A phenylalanine on a loop is the landmark of this site on an NTF2 domain-containing protein from Cyanophyceae: all three CDRs of the starting nanobody touch it. Nearby lie two glutamates, a hydrophobic pocket and a leucine-bearing helix. Every structure here is model-generated, and every binding effect is predicted from those structures, not measured.

Target: MSITPTSSSGLLIDIDGIEEPTIAAYFSGLNSGEFAATAELFAQSGRLEPPFENPIEGREAIAKYLATEAKGMTFCPESGAMLLKDSELTQYHVQGKVKTNYFTINVSWLMQLNTDKEILLVEVKLLAALEELLKFSK

Starting nanobody: QVQLQESGGGLVQPGGSLRLSCAASGSVSRIKLIGWYRQVPGKERELVATISKPGDTYFADSARGRFTISRGNAKNTVYLQMNNLKPEDTAVYYCWSVSSAWGELETWGQGTQVTVSS

The two are predicted to dock like this:
């Protein structure tokens, strides 16, 4: 019996507790460097709230931000849950890690989708004390 | 690239106050965090305070409640207001900035001495 890993994508994202394909596509797009395509997952007025940044609004601004700031990172969502579903939106919480050349950080994402499965909001929070993050910078 | 210039250090009595200034120049629009570290000779630099681009502030436990950090109206200057100073606050204070949320593009100032002495 031979097991040969032939999947070249390496980008398949399995998030325990999350079955929404749009959320998996978001992280897969980031990891593959497809930042324009990732920004297209957002609604036209969608918003990205990264750590330490003013909100980034709209697909064009989001694409530019991701191409500048997400390059070289590996996004590793691990688990999550639907927090709320009503007639206008569905809200998810996702947690996992982000890896850079220098460190790995625990992160949570709050993600809201509209009824058309477009992203209205991705809010990113670091789950590490700022002091811990900054000792790798010294 | 970013350059940082500190000022405002000096000698002060215990219980006194000082205000440090850090003027940033160059690619300042890319700064995500800016703030202050301090170093006592023979020890590692330690975080004192930071302010993020949206204005969120963070303080080390030793500074919380006594120090404040703010951004000037000129946008490229950050201030550290230090009140109720103690001898253990004696150190070289360094302005510091980072242009990536993950700490990849750090810039350090040259430092300014703060001495708290009776």
């Amino acid at each position: 019996m031979s097991i040969t890993p032939t999947s070249s994508s390496g980008l398949l994202i399995d998030i325990d507790g999350i079955e929404e394909p749009t959320i998996a596509a978001y992280f897969s797009g980031l990891n593959s460097g497809e930042f324009a395509a990732t920004a297209e997952l957002f609604a036209q007025s969608g918003r990205l709230e990264p750590p330490f940044e003013n909100p980034i609004e709209g697909r064009e601004a989001i694409a530019k931000y991701l191409a500048t700031e997400a390059k070289g990172m590996t996004f590793c969502p691990e688990s999550g849950a639907m927090l709320l579903k009503d007639s206008e939106l569905t809200q998810y919480h996702v947690q996992g890690k982000v890896k850079t050349n220098y460190f790995t950080i625990n992160v949570s994402w709050l993600m809201q989708l509209n009824t058309d499965k477009e992203i209205l909001l991705v809010e990113v929070k670091l789950l590490a004390a700022l002091e811990e993050l900054l000792k790798f910078s010294k | 690239q970013v350059q940082l210039q500190e000022s405002g250090g000096g000698l002060v009595q215990p219980g006194g106050s000082l205000r440090l200034s850090c003027a940033a120049s160059g690619s300042v629009s890319r700064i995500k965090l800016i703030g202050w570290y301090r170093q006592v000779p023979g020890k590692e630099r330690e975080l004192v305070a930071t302010i993020s681009k949206p204005g969120d502030t963070y303080f080390a436990d030793s500074a919380r409640g006594r120090f404040t950090i703010s951004r000037g109206n000129a946008k490229n200057t950050v201030y550290l207001q230090m009140n109720n100073l103690k001898p253990e606050d004696t150190a070289v204070y360094y302005c510091w900035s980072v242009s990536s949320a993950w700490g990849e593009l750090e810039t350090w100032g040259q430092g300014t001495q703060v001495t708290v002495s009776s």

Numbering is sequential along each chain, not by an antibody scheme. Mutations are always in the binder, and each mutant is compared with the parent sequence, the best design so far.

## Mutant 1

K32R+S52P+A101V alters a lysine salt-bridged to target E53 and E69, plus two small residues resting on target F52. The calculation disfavors it. No reliable pose emerges, so crowding around the phenylalanine is only a guess.

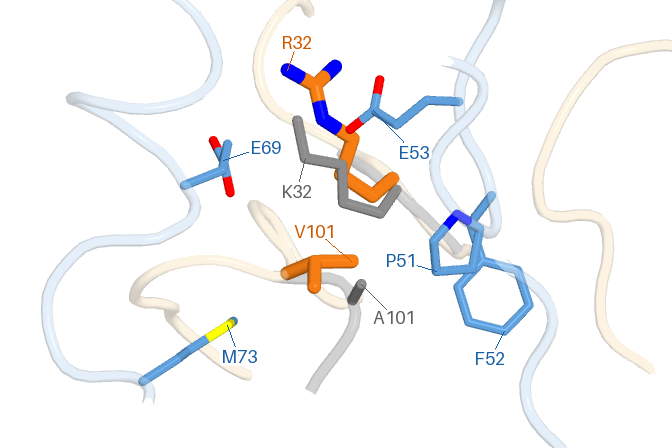
K32R and A101V overlaid on the parent pose near target F52, E53 and E69, with old side chains gray, new ones orange and target residues blue. Each close-up shows one of several predicted models, with close polar atoms joined by dashes; the discussion ignores those that don't recur across predictions.

## Mutant 2

Y58E+A101P+W102F changes the tyrosine on target L130, the alanine on target F52 and the CDR3 tryptophan in the pocket. The modelled interface is about as good as before, and the parent sequence stays. Binder E58 and P101 keep their predecessors' partners. The smaller F102 holds target M73, T100 and I105 but loses V98, F103 and L126, a loss either cheap or offset by the other mutations.

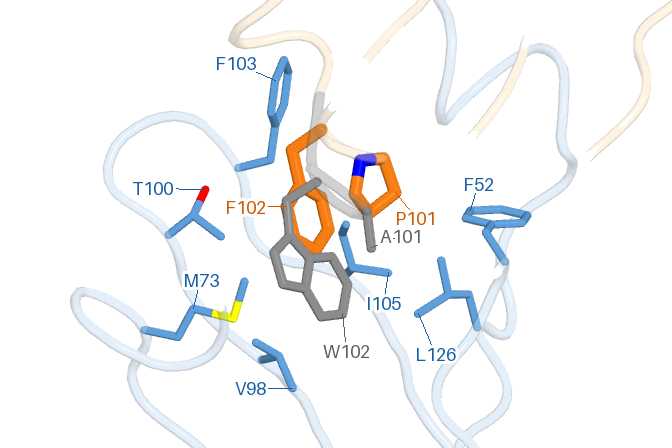
W102F and A101P with target F52, M73, T100 and I105.

## Mutant 3

P54N+E104W+E106L replaces a proline against target F52 and E53, a glutamate on target Y102, and another hydrogen-bonded to target S137. This is expected to hurt. The model cannot place the mutant confidently; a looser CDR2 or the missing hydrogen-bond partner could contribute.

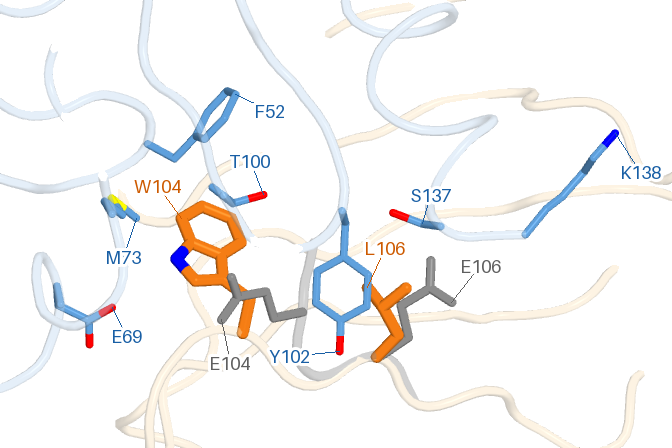
E104W and E106L overlaid on the parent pose near target Y102 and S137.

## Mutant 4

T57I+Y58E+W102F changes a CDR2 threonine with no lasting contact, along with the tyrosine on target L130 and the pocket tryptophan. The calculation is essentially indifferent, and nothing is kept. Binder F102 again reaches less of the pocket, while E58 sits near target E131, a meeting of like charges that this combination apparently tolerates.

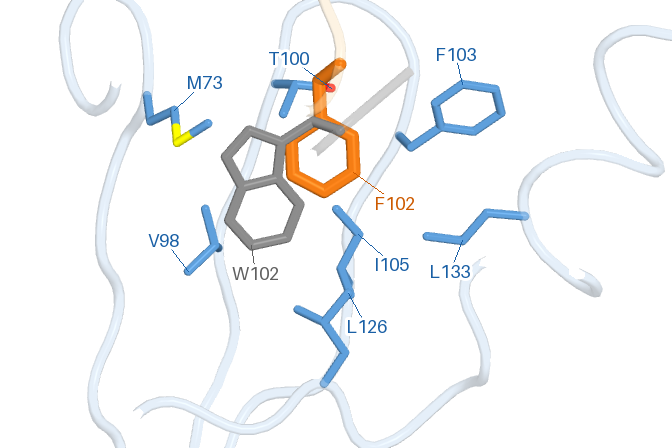
W102F among target M73, V98, T100, F103, I105 and L126.

## Mutant 5

K32E+L33V+T50E affects the salt bridges to target E53 and E69, a leucine on target F52 and a threonine on target L130. By the model, binding is less likely. There is no dependable pose, but a carboxylate facing two glutamates would plausibly be repelled.

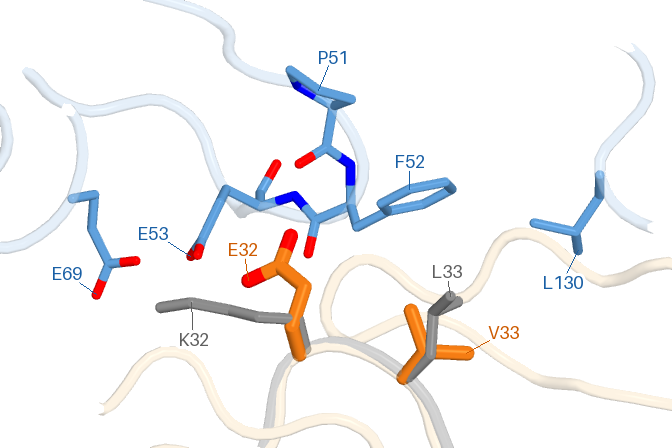
K32E and L33V overlaid on the parent pose near target F52, E53 and E69.

## Mutant 6

K32R+S52Y+P54K swaps the same bridging lysine and the CDR2 serine and proline that lie against target F52. The modelled interface deteriorates, with no clear placement. Arginine keeps the charge, so its shape or the added bulk in CDR2 may be responsible.

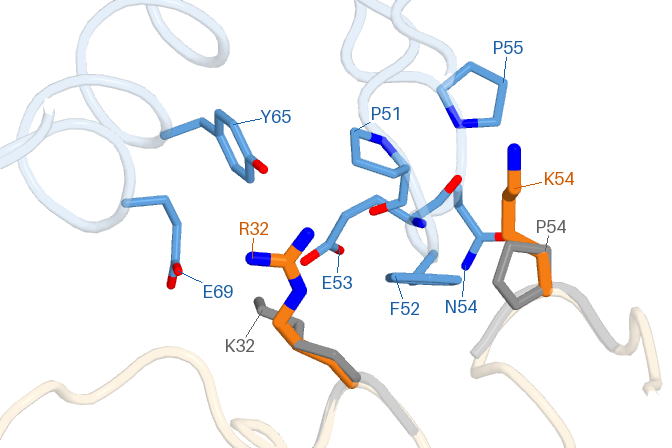
K32R and P54K overlaid on the parent pose near target F52, E53 and E69.

## Mutant 7

A101P+G103A+E104L falls entirely in CDR3, where the alanine touches target F52, the glycine grazes target S137 and the glutamate leans on target Y102. The calculation favors it, and it becomes the parent sequence.

Binder P101 stays on target F52, A103 brushes target Y102, and L104 lies against target Y102 and S137, although framework L47 loses target L134. Proline and alanine both restrict the backbone more than the residues they replace, so a stiffer loop may explain the gain.

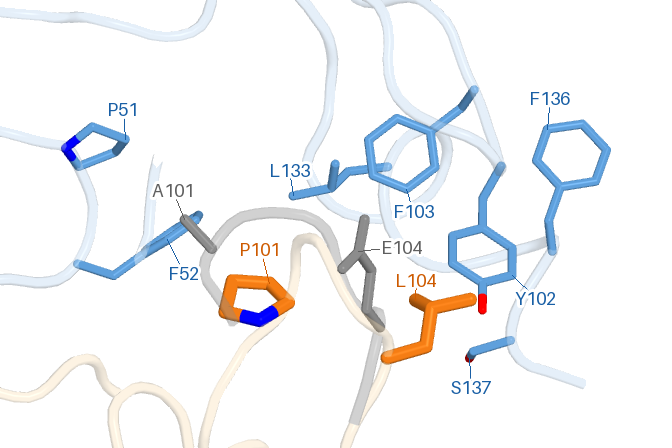
E104L and A101P with target F52, Y102 and S137.

## Mutant 8

L33K+T50A+L104D replaces the leucine on target F52, the threonine on target L130 and the new leucine on target Y102 and S137. It is strongly disfavored by the calculation. No trustworthy pose results, though trading two leucines for charges beside aromatic rings probably sacrifices hydrophobic packing.

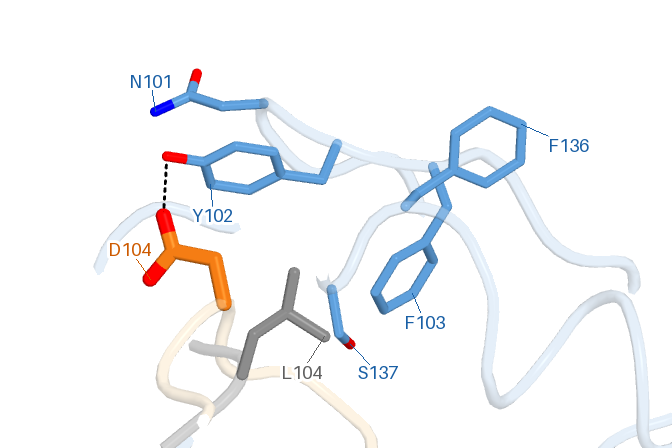
L104D with target Y102 and S137.

## Mutant 9

Y58F+A103L+L104E removes the hydroxyl from the ring on target L130 and E131, enlarges the alanine skimming target Y102, and returns the leucine on target Y102 and S137 to glutamate. The modelled interface improves greatly, and all three mutations enter the parent sequence.

Binder L103 now spans target F52, L133 and L134, linking the loop to the helix. Binder E104 hydrogen-bonds to target T100 and N101 and to the backbone of N101 and Y102. Binder F58 keeps the tyrosine's partners, L47 regains target L134, and P101 shifts from target F52 to P51. The starting glutamate lacked these hydrogen bonds, which suggests that the reshaped CDR3 positions it better, though no single mutation can be credited.

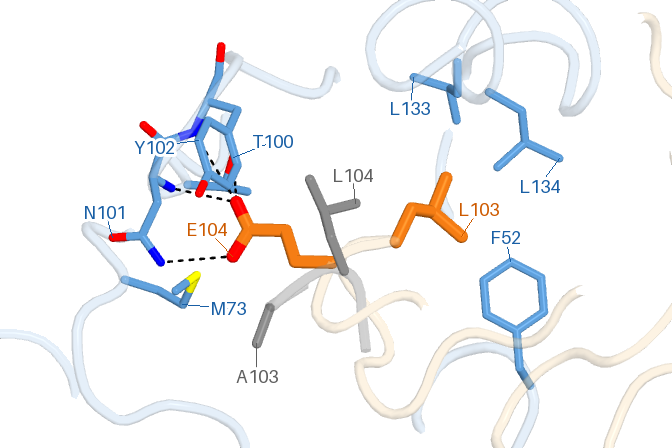
L104E and A103L with target F52, T100, N101, Y102, L133 and L134.

## Mutant 10

K53R+L103G+E104L changes a lysine paired with target E53, the leucine spanning target F52 and the helix, and the glutamate bonded to target T100 through Y102. Binding is much less likely, by the model. The pose is uncertain, but stripping CDR3 of both a hydrophobic anchor and a hydrogen-bond acceptor is a likely cause.

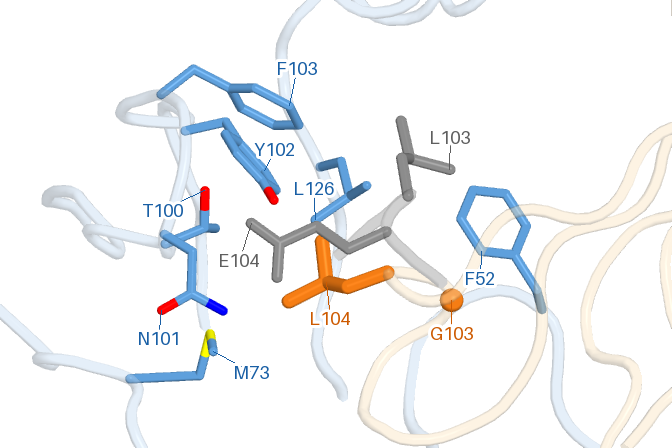
E104L and L103G overlaid on the parent pose near target F52, T100, N101 and Y102.

## Mutant 11

F58Y+E104G+E106N alters the ring on target L130 and E131, the glutamate bonded to target T100 through Y102, and the glutamate on target S137. It is expected to hurt badly. Binder Y58 gains a hydrogen bond to target E131 and N106 keeps one to target S137, but G104 only grazes the surface. Losing the bonds at binder position 104 looks like the main cost.

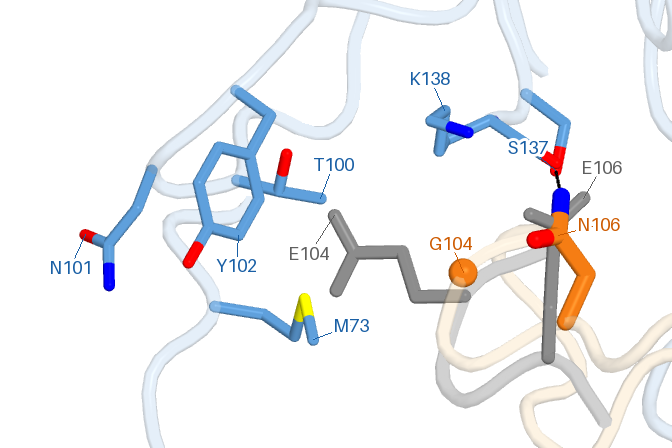
E104G and E106N with target T100, N101, Y102 and S137.

## Mutant 12

L33R+F58E+E104I replaces the leucine on target F52 and L130, the ring on target L130 and E131, and the glutamate holding the target's T100 loop. The modelled interface deteriorates sharply, leaving no convincing pose. Glutamate at binder position 58 was tolerated in mutants 2 and 4, so suspicion falls more on the other two mutations.

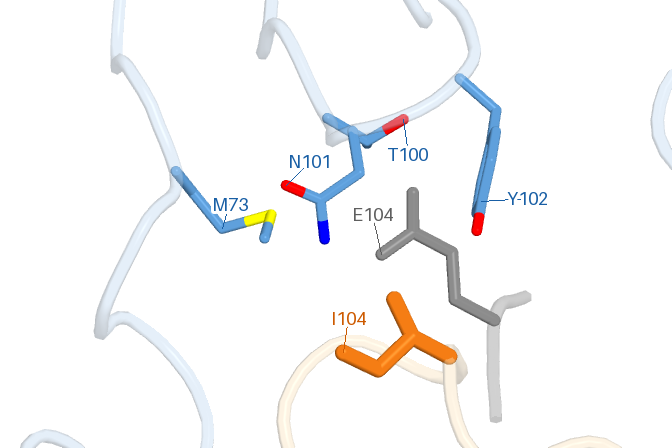
E104I overlaid on the parent pose near target T100, N101 and Y102.

## Mutant 13

S52R+F58W+L103M changes the serine on target F52, the ring on target L130 and E131, and the leucine against target F52, L133 and L134. The calculation disfavors this heavily. Longer or bulkier side chains may not fit, but without a settled pose that remains conjecture.

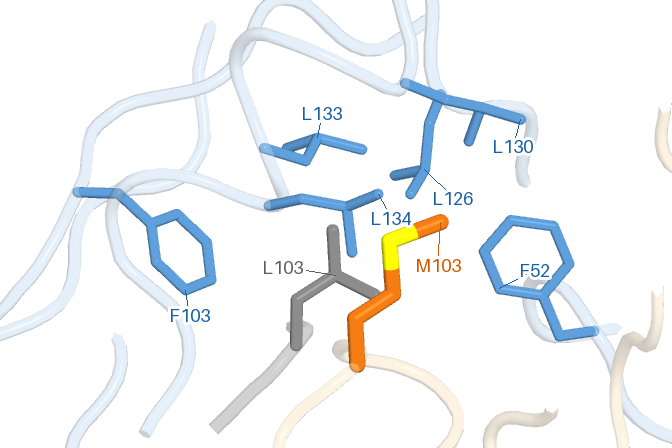
L103M with target F52, L133 and L134.

## Mutant 14

L33Y+F58R+P101S alters the leucine on target F52 and L130, the ring on target L130 and E131, and the proline on target P51 and E69. By the model, this mutant is far less likely to bind. Its placement is unresolved; disturbed packing around target L130 is one possibility.

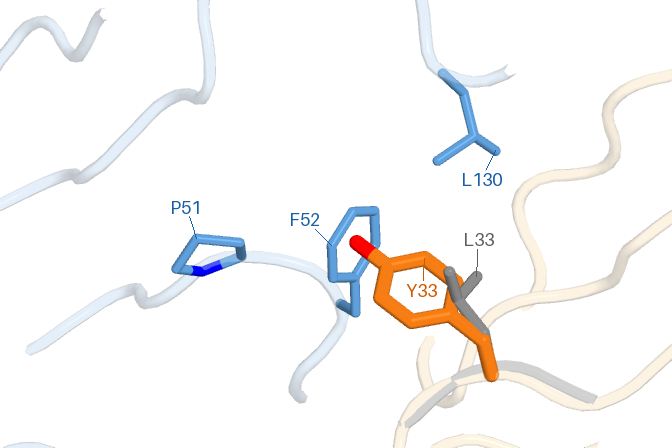
L33Y overlaid on the parent pose near target P51, F52 and L130.

## Mutant 15

K32S+T50I+P54S replaces the lysine bridging target E53 and E69, a threonine now just skimming target L130, and the proline on target F52, E53 and N54. The modelled interface deteriorates markedly. Binder S32 offers only a hydrogen bond to target E53, I50 and S54 make glancing contacts, and K53 loses its salt bridge too. Weaker charge pairing and looser packing on this target loop probably both matter.

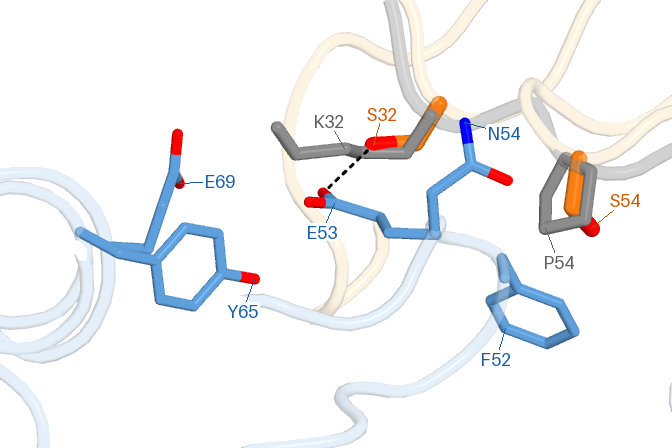
P54S and K32S with target F52, E53, N54 and E69.

## Mutant 16

K53I+S99T+L103V changes the lysine paired with target E53, a serine lightly touching target E69, and the leucine between target F52 and the helix. This is expected to hurt considerably. No firm pose is available, but isoleucine cannot form a salt bridge, and valine may be too short to span the gap.

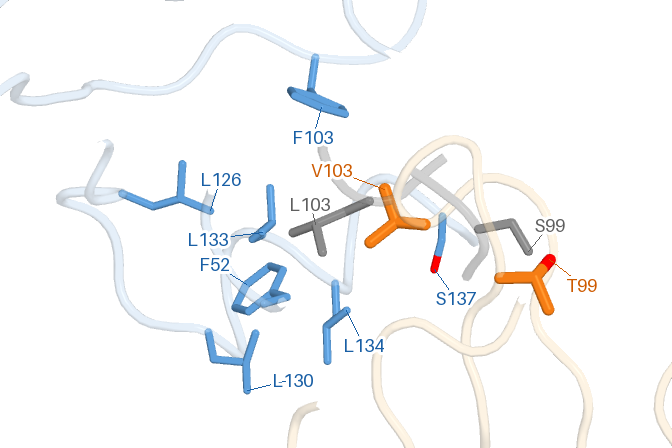
L103V and S99T with target F52, L133 and L134.

## Mutant 17

P101S+E104L+L105P replaces the proline on target P51 and E69, the glutamate bonded to target T100 through Y102, and a leucine with no persistent contact. The calculation disfavors it. Binder S101 gains hydrogen bonds with target P51, Y65 and E69, while L104 merely rests on target Y102 and W102 loses target T100. The new bonds may partly offset those the glutamate supplied.

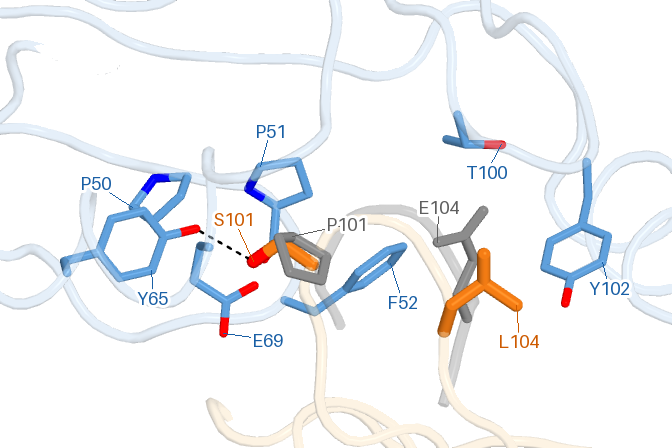
P101S and E104L with target P51, Y65, E69 and Y102.

## What the predictions favor

The best design is mutant 9, which differs from the start by Y58F+A101P+G103L. The calculation strongly favors it over the start, although its predicted interface is only moderately confident.

Final nanobody: QVQLQESGGGLVQPGGSLRLSCAASGSVSRIKLIGWYRQVPGKERELVATISKPGDTFFADSARGRFTISRGNAKNTVYLQMNNLKPEDTAVYYCWSVSSPWLELETWGQGTQVTVSS

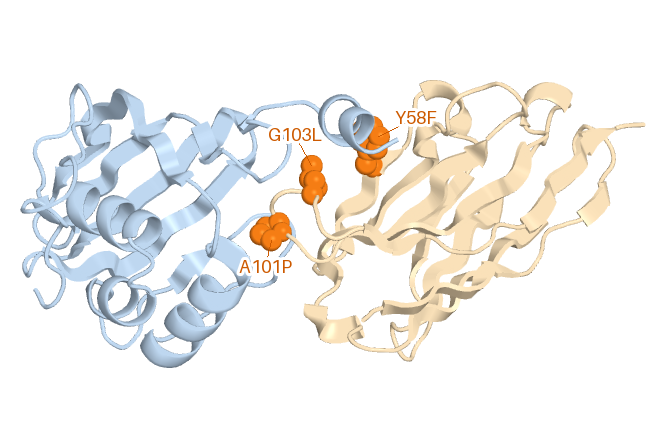
The final complex, with the target pale blue, the binder pale orange and side chains that differ from the start as orange spheres.

Because mutations always came in groups, preferences at single positions are inferences. In the binder's CDR3, the predictions favor proline at 101, an aromatic ring at 102 for the pocket, leucine at 103 between target F52 and the helix, and, alongside that leucine, glutamate at 104 to hydrogen-bond with the target's T100 loop. Tryptophan reaches more of the pocket, though phenylalanine was tolerated in the starting background.

Elsewhere in the binder, they favor lysines at 32 and 53 facing the target's acidic patch, compact L33, S52 and P54 around target F52, and phenylalanine at 58 against the helix, although that position seems more permissive. The changes to avoid, by the model, are removing those positive charges, putting charge or bulk at 33, 52 or 54, shortening L103, and giving up E104 once its hydrogen bonds have formed.